# Side chains at the interface of a minibinder and an NTF2 family protein

Target, a nuclear transport factor 2 (NTF2) family protein from Bacillales: MEHSFLEEHILHLEKRLMTYQAKELDELLASDFLEYGSSGNKYDKKAQLDAVSKINTNNHIRLTISDFNIKFLSDDIILATYQTYQHEENKKALRSSIWKLDDGNWQMVFHQGTPTVK

Starting minibinder, 70 residues: MLEHLAKYVPEDSEEFREIADFALRVQFGTLTMGDKIHLIADLLEALGKSDNPRAVLEEFKRRYEEILRQ

The two are predicted to dock like this:
């Protein structure tokens, strides 16, 4: 599979998750998904779906994604790394995700965000 | 989320506007997805259990700022 094509595809999937829509989370998060939050908390797929059902988010993405890169860890496992920038508060975070190909579909198995200190 | 907030805080109050502004700040901020959605969900739950929405708002602002400083 072409590296640049897959990189654009994974970036698109990351953006779909950033809409915080229950349908997108249910489709794109693996059943064993784990997030290490910036807060130091851990979240699994059930926790994410339960919380998103309570808040009904419906807003546009307001983050700039930069330095998006993928690395194959194996034929069916990808590490994605990137930076997000929030313009109104002038805040950056470093992001990493692990995606696994399962039955022709890429799903996120892990995400971690680390706020940067300037 | 504004519709859920209206269940606990009068829509015409200054507290409603301030809490809504904070929730949007979190939603559009730089934290990971789980931090954002759980912080907002916990905020709404706390508002449902409290007679003092301003005190709840100030506590959650403190939590948010603490996370940003890490």
């Amino acid at each position: 599979m072409e590296h640049s094509f897959l990189e654009e595809h994974i970036l698109h999937l990351e953006k779909r998750l950033m809409t915080y829509q229950a349908k997108e989370l249910d489709e794109l998060l693996a059943s064993d998904f784990l997030e290490y939050g910036s807060s130091g908390n851990k979240y699994d797929k059930k926790a994410q779906l339960d919380a998103v059902s309570k808040i009904n988010t419906n807003n546009h993405i307001r983050l700039t994604i930069s330095d998006f890169n993928i690395k194959f860890l194996s034929d069916d496992i990808i590490l994605a790394t990137y930076q997000t920038y929030q313009h109104e508060e002038n805040k950056k975070a470093l992001r990493s995700s692990i995606w696994k190909l399962d039955d022709g579909n890429w799903q996120m198995v892990f995400h971690q965000g680390t706020p940067t200190v300037k | 989320m504004l519709e859920h907030l209206a269940k606990y805080v009068p829509e015409d109050s200054e507290e409603f506007r301030e809490i809504a502004d904070f929730a949007l700040r979190v939603q559009f901020g730089t934290l990971t997805m789980g931090d954002k959605i759980h912080l907002i969900a916990d905020l709404l739950e706390a508002l449902g259990k409290s007679d003092n929405p301003r005190a709840v708002l100030e506590e959650f602002k403190r939590r948010y700022e603490e996370i940003l400083r890490q």

The site spans target strands carrying Glu35, Tyr43 and Arg95, a loop at Ser38 and Ser39, and a helical stretch from Ala47 to Ile55. The binder meets these with its loop at positions 30 to 32 and with helix 3. Binder helix 2 faces the target loops around Asn59, Arg62 and Glu89, while helices 1 and 4 make smaller contacts.

The structures and binding effects described here are computed, so treat them as plausible estimates that nobody has measured. Each candidate is built on, and compared with, the best design so far, called the reference.

## The charged flanks and the face of helix 3

The first candidate changes Leu24 to Asp in helix 2 and Leu68 to Glu in helix 4, and predicted affinity increases. The leucines only graze target Asn59 and Glu89, respectively. Asp24 now lies at the edge of target Arg62, and Glu68 forms a salt bridge with target Lys91, despite the like charge of Glu89 nearby. Acids probably suit these basic neighbours better than leucines do, though neither replacement can be credited alone. Both go into the reference.

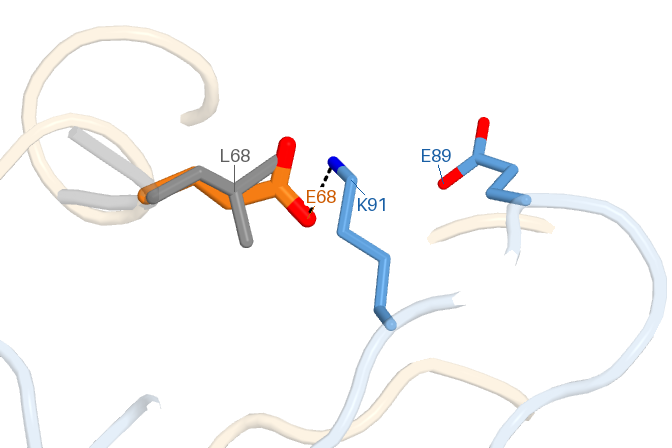
Leu68 to Glu beside target Glu89 and Lys91, with the old side chain gray, the new one orange and target residues blue. Each close-up shows one of several predicted models, with close polar atoms joined by dashes; the discussion ignores those that don't recur across predictions.

Combining Glu3 to Arg in helix 1 with Gly34 to Tyr in helix 3 gives a large predicted loss. In the reference, Glu3 hydrogen-bonds to target Asn56 and the Gly34 backbone to target Glu35. The candidate cannot be placed reliably on the target. A ring may not fit where glycine brings the backbone so close, but the charge reversal could also contribute.

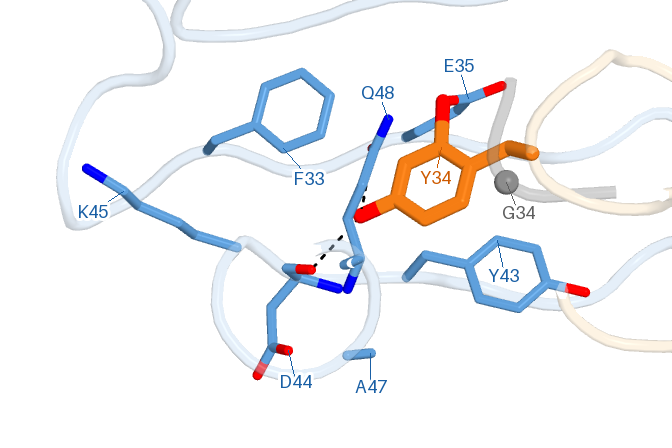
Gly34 to Tyr, with target residues including Phe33, Glu35, Tyr43 and Gln48.

Leu44 to Phe, farther along helix 3, leaves predicted affinity about the same. Either side chain rests against target Ile55, while binder His4 trades its contact with Ile55 for a hydrogen bond to the target Lys54 backbone. The larger ring seems to add nothing overall, and Leu44 stays.

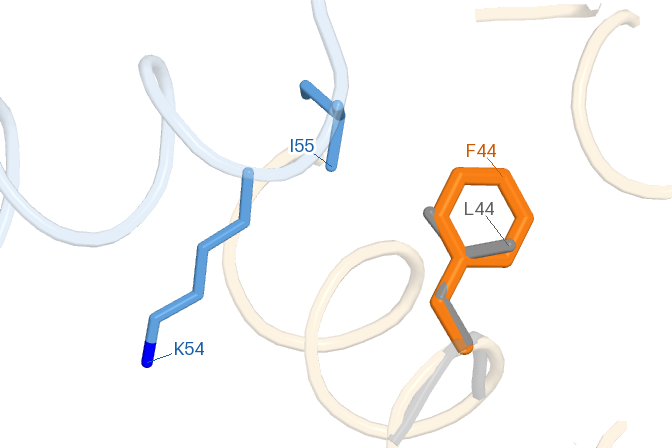
Leu44 to Phe next to target Lys54 and Ile55.

With Lys36 to Leu and Ile37 to Leu together in helix 3, the modelled interface is about as good as before. Leu36 gives up lysine's hydrogen bond to target Tyr20 but lies against that residue, and it removes a positive charge near target Arg95. Leu37 keeps target Tyr20 and Ile55, exchanging Gln48 and Ala51 for Val52. Gains and losses may cancel, and neither replacement is kept.

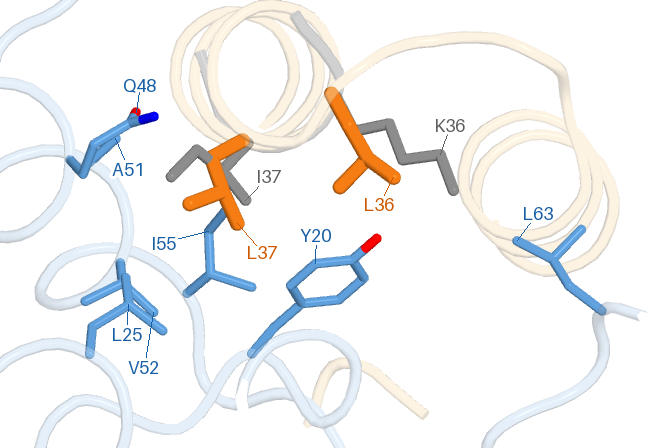
Lys36 to Leu and Ile37 to Leu, with target residues including Tyr20, Gln48, Val52 and Ile55.

Ala41 to Val, also in helix 3, makes no appreciable difference to predicted binding. Valine touches target Ala51 and Lys54 just as alanine does. Binder Glu45 gains a salt bridge to target Lys54, while binder Met33 loses target Leu29. There appears to be room for a little more bulk but no reward for it, so Ala41 remains.

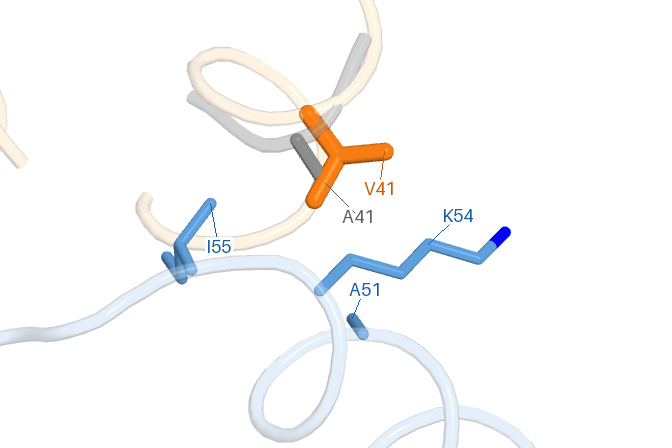
Ala41 to Val facing target Ala51, Lys54 and Ile55.

## The target's serine loop and binder helix 1

When Asp35 to Lys in helix 3 is paired with Glu68 to Tyr, the modelled interface deteriorates sharply. Binder Asp35 normally hydrogen-bonds to the backbone of target Ser38 and Ser39 and to the side chains of Ser39 and Tyr43. Lysine is long and positive and cannot accept hydrogen bonds as a carboxylate does, while Tyr68 cannot keep the salt bridge to target Lys91. Either could explain why no dependable bound arrangement emerges.

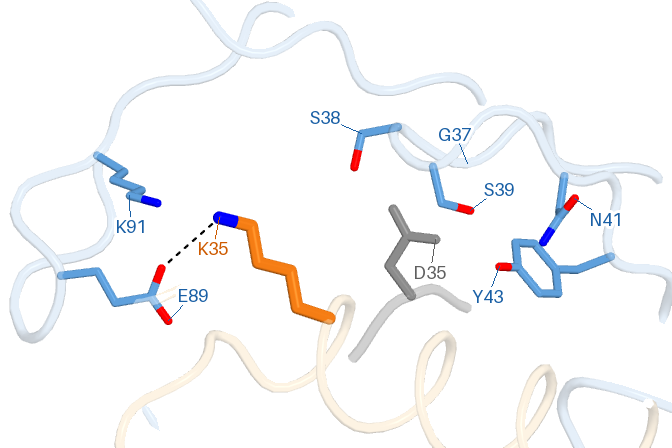
Asp35 to Lys, with target residues including Gly37, Ser38, Ser39 and Tyr43.

Another candidate joins His4 to Trp in helix 1 with Asp35 to Phe, and predicted affinity holds roughly level. Trp4 lies against target Lys54 and hydrogen-bonds to its backbone, whereas histidine touched Ile55. Phe35 loses the aspartate's polar network and only brushes target Ser38. The binder sits differently here, however, so this does not show that phenylalanine fits the original arrangement. The reference is unchanged.

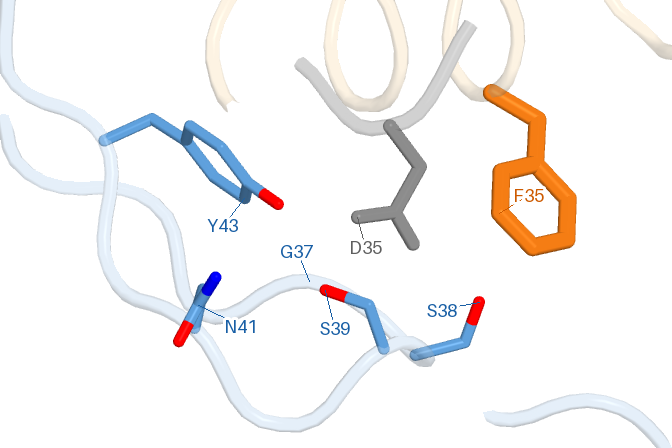
Asp35 to Phe, shown with target Gly37, Ser38, Ser39, Asn41 and Tyr43.

His4 to Ile, made alone, is predicted to boost binding. The partner is still target Ile55, and an aliphatic side chain plausibly matches it better than a polar imidazole. Elsewhere, binder Gln27 gains a hydrogen bond to target Thr57, and binder Met33 swaps target Leu29 for Gln48. Ile4 joins the reference.

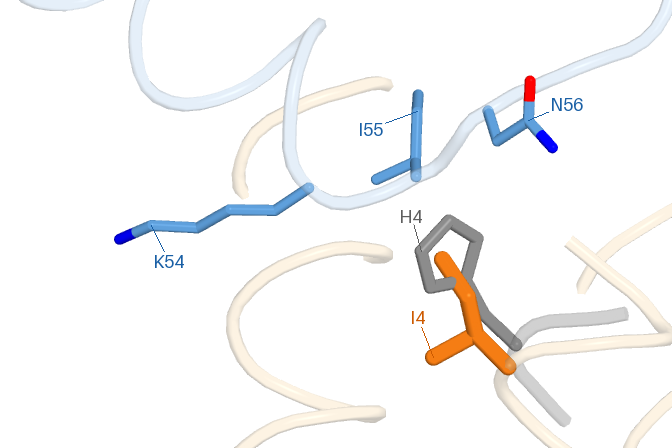
His4 to Ile beside target Lys54, Ile55 and Asn56.

## The hydrophobic patch and its polar surroundings

Met33 to Ile, at the start of helix 3, brings a large predicted loss. Methionine reaches target Tyr20, Leu25 and Gln48. Isoleucine keeps Tyr20 but otherwise meets target Leu17 and Met18, and binder His38 loses its hydrogen bond to target Gln48. Both residues are hydrophobic, so shape is the likely issue: a flexible, unbranched chain can settle where one branched near the backbone cannot.

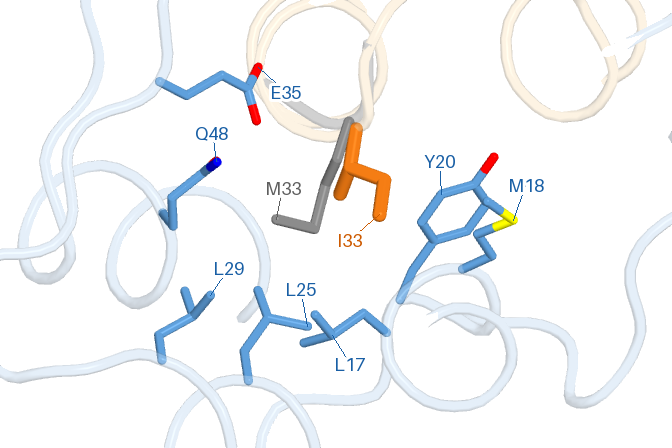
Met33 to Ile, with target residues including Leu17, Met18, Tyr20, Leu25 and Gln48.

Predicted affinity decreases with Glu3 to Lys in helix 1. The glutamate makes only glancing contact with target Asn56 in this reference, and lysine finds no lasting partner. Hydrogen bonds from binder Met1 to target Ile55 and from binder Gln27 to target Thr57 also disappear. The local contacts do little to explain the result, and Glu3 is retained.

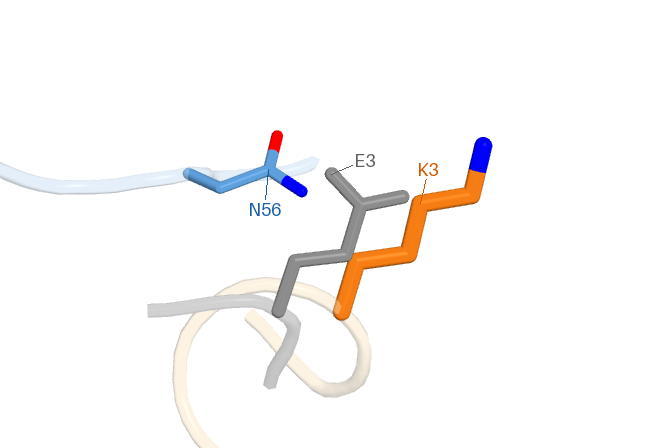
Glu3 to Lys near target Asn56.

Arg25 to Lys in helix 2 is predicted to diminish binding. Both residues form a salt bridge with target Glu89, and lysine even avoids the close approach to target Lys91. Yet binder Met1, Gln27 and Met33 lose interactions with target Ile55, Thr57 and Gln48, respectively. Arginine's longer reach may let the bridge form without disturbing the rest of the binder, and it stays.

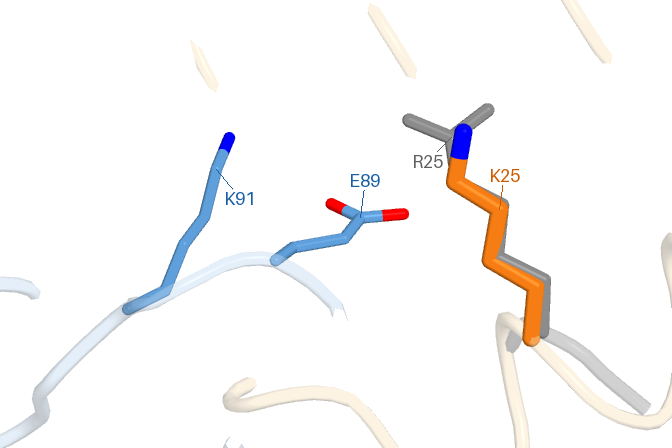
Arg25 to Lys with target Glu89 and Lys91.

Shortening Ile37 to Val in helix 3 produces a predicted loss. Valine holds target Ala51 and Ile55 and adds Val52, but no longer reaches Tyr20 or Gln48. The earlier leucine, in a roughly neutral pair of replacements, also lost Gln48 but kept Tyr20. This suggests that the position needs enough length to span from target Tyr20 to Ile55.

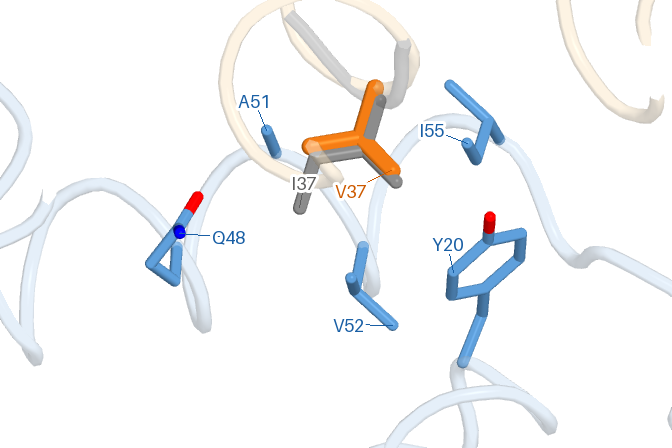
Ile37 to Val among target Tyr20, Gln48, Ala51, Val52 and Ile55.

## The central polar contacts and the chain ends

Changing Thr32 to Ala in the binder's central loop makes predicted affinity decrease steeply. Threonine hydrogen-bonds to target Glu35 and fits against Gly37, His111 and Gly113 on the target's strands. Alanine retains only a touch on Glu35. Both the hydroxyl and the close fit probably matter, and a new hydrogen bond from the binder Met33 backbone to target Glu35 does not make up for them.

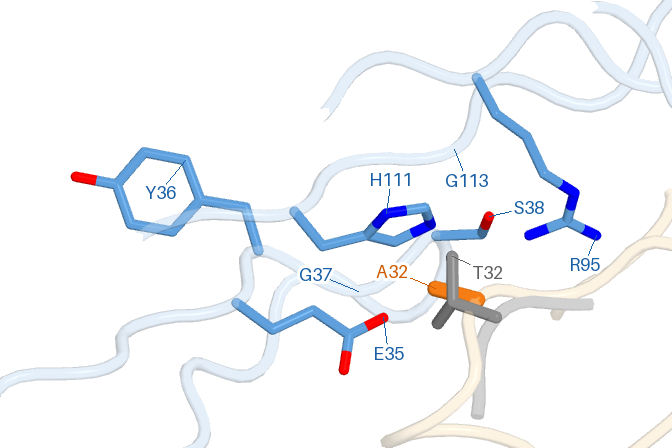
Thr32 to Ala, with target residues including Glu35, Gly37, His111 and Gly113.

Arg69 to Trp, near the end of helix 4, yields neither a clear predicted gain nor a loss. Neither side chain engages the target consistently, which probably explains why so different a residue is tolerated. The reference keeps Arg69.

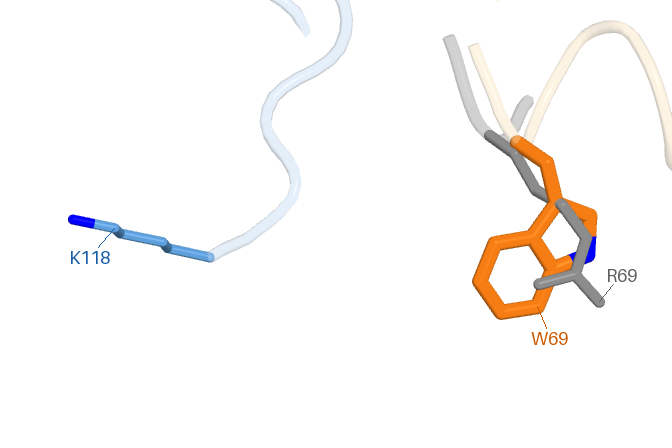
Arg69 to Trp, shown with target Lys118.

Binder Asp35 to Glu is predicted to diminish binding greatly. The charge is the same, yet the candidate has no well-defined position on the target. An extra methylene presumably pushes the carboxylate out of register with target Ser38, Ser39 and Tyr43. This binding arrangement seems to depend on aspartate's exact geometry, since the one candidate that held level without it, carrying Phe35 and Trp4, sat differently.

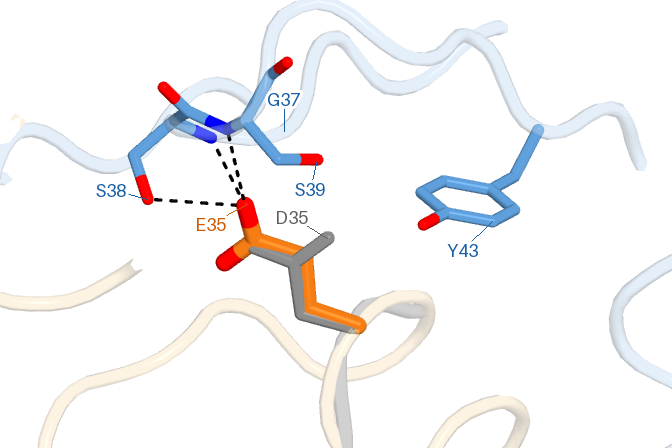
Binder Asp35 to Glu, with target Gly37, Ser38, Ser39 and Tyr43.

At the binder's N terminus, Met1 to Gly leaves predicted binding essentially level. Met1 makes backbone hydrogen bonds with target Ile55 and Asn56, whereas glycine just skims Thr57. The salt bridge from binder Asp24 to target Arg62 also drops out. Met1 stays, but the result cautions against blaming other predicted losses on its backbone bonds alone.

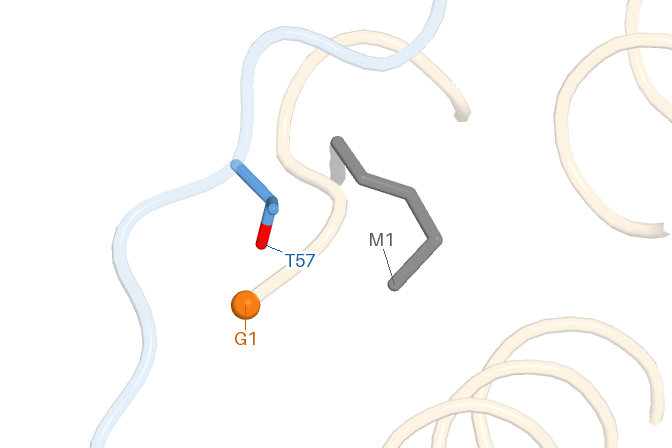
Met1 to Gly near target Thr57, with the old binder laid onto the new pose.

The modelled interface deteriorates markedly with His38 to Leu in helix 3. Leucine still contacts target Tyr43 and Ala51, but cannot reproduce histidine's hydrogen bonds to target Gln48 and the Ala47 backbone. The position appears to need polar bonding as well as bulk, and His38 is kept.

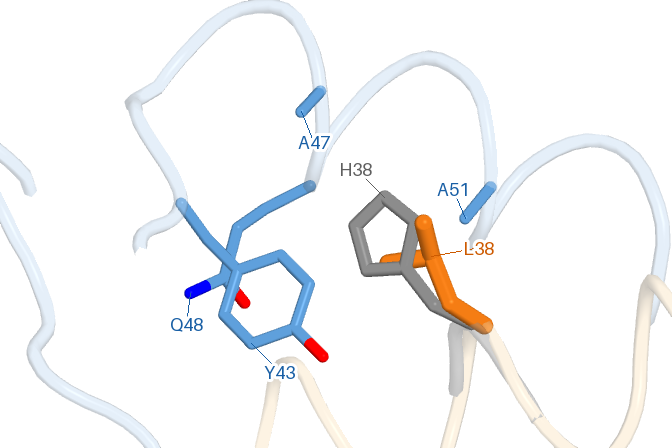
His38 to Leu among target Tyr43, Ala47, Gln48 and Ala51.

## Helix 2 and the target loop around Arg62

Phe28 to Asn in helix 2 gives a large predicted gain. Phenylalanine lies against target His60 and Arg62, while asparagine touches only Arg62. Farther away, binder Met1 picks up target Thr57 and binder Met33 regains target Leu29. A small polar residue may suit this polar loop and let the binder settle better, although no new bond at position 28 accounts for the size of the effect. This candidate becomes the reference.

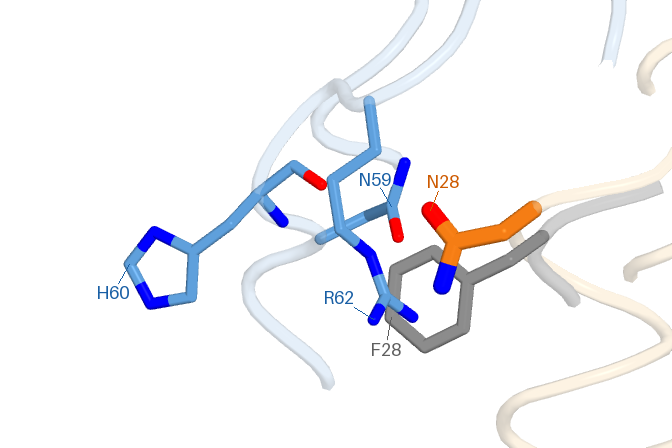
Phe28 to Asn beside target Asn59, His60 and Arg62.

With Asp24 to Gln, one helical turn away, predicted affinity decreases substantially. The aspartate's salt bridge to target Arg62 gives way to a faint contact with Asn59, and binder Met1 and His38 lose interactions too. Negative charge thus seems valuable here, at least alongside Asn28. The bridge may not be the whole explanation, since the Gly1 candidate lost it with little consequence. Asp24 stays.

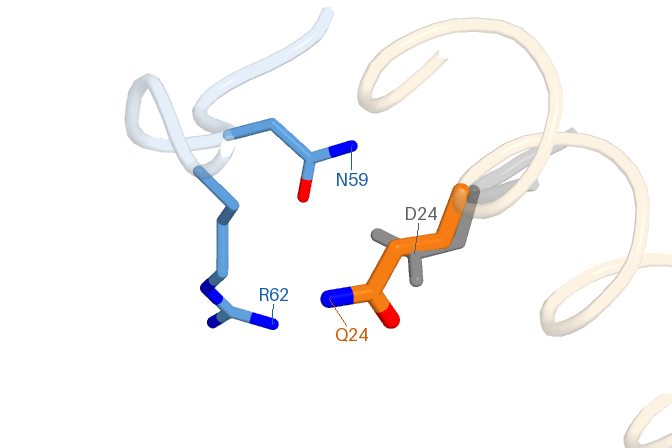
Asp24 to Gln with target Asn59 and Arg62.

## The interface as a whole

The best design overall carries His4 to Ile, Leu24 to Asp, Phe28 to Asn and Leu68 to Glu. Its interface is modelled with confidence, and it shows a large predicted gain over the start.

Its sequence: MLEILAKYVPEDSEEFREIADFADRVQNGTLTMGDKIHLIADLLEALGKSDNPRAVLEEFKRRYEEIERQ

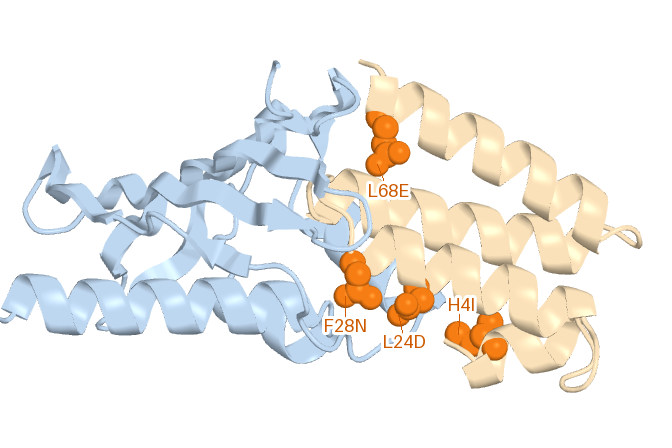
The whole final complex, with the target pale blue, the binder pale orange and side chains that differ from the start as orange spheres.

At the centre, the predictions favor closely fitted polar residues on the binder: Thr32 against target Glu35 and the strands, Asp35 at target Ser38, Ser39 and Tyr43, and His38 bonding to target Ala47 and Gln48. Beside these they favor hydrophobic side chains of a particular shape, with flexible Met33 reaching target Tyr20 and Leu25, Ile37 spanning target Tyr20 and Ile55, and Ile4 also covering Ile55. Binder Gly34 is probably best left small, though it was only changed in a pair.

On the flanks, the predictions favor acidic Asp24 and small, polar Asn28 near target Arg62, arginine at position 25 for target Glu89, and possibly an acid at position 68 for target Lys91. Larger hydrophobic residues at binder positions 41, 44 and 69 bring no predicted benefit. The changes to avoid are a positive charge at position 3, trimming Thr32 or Ile37, removing the hydrogen bonds of His38, and seemingly conservative replacements that alter reach or branching at Arg25, Met33 and Asp35.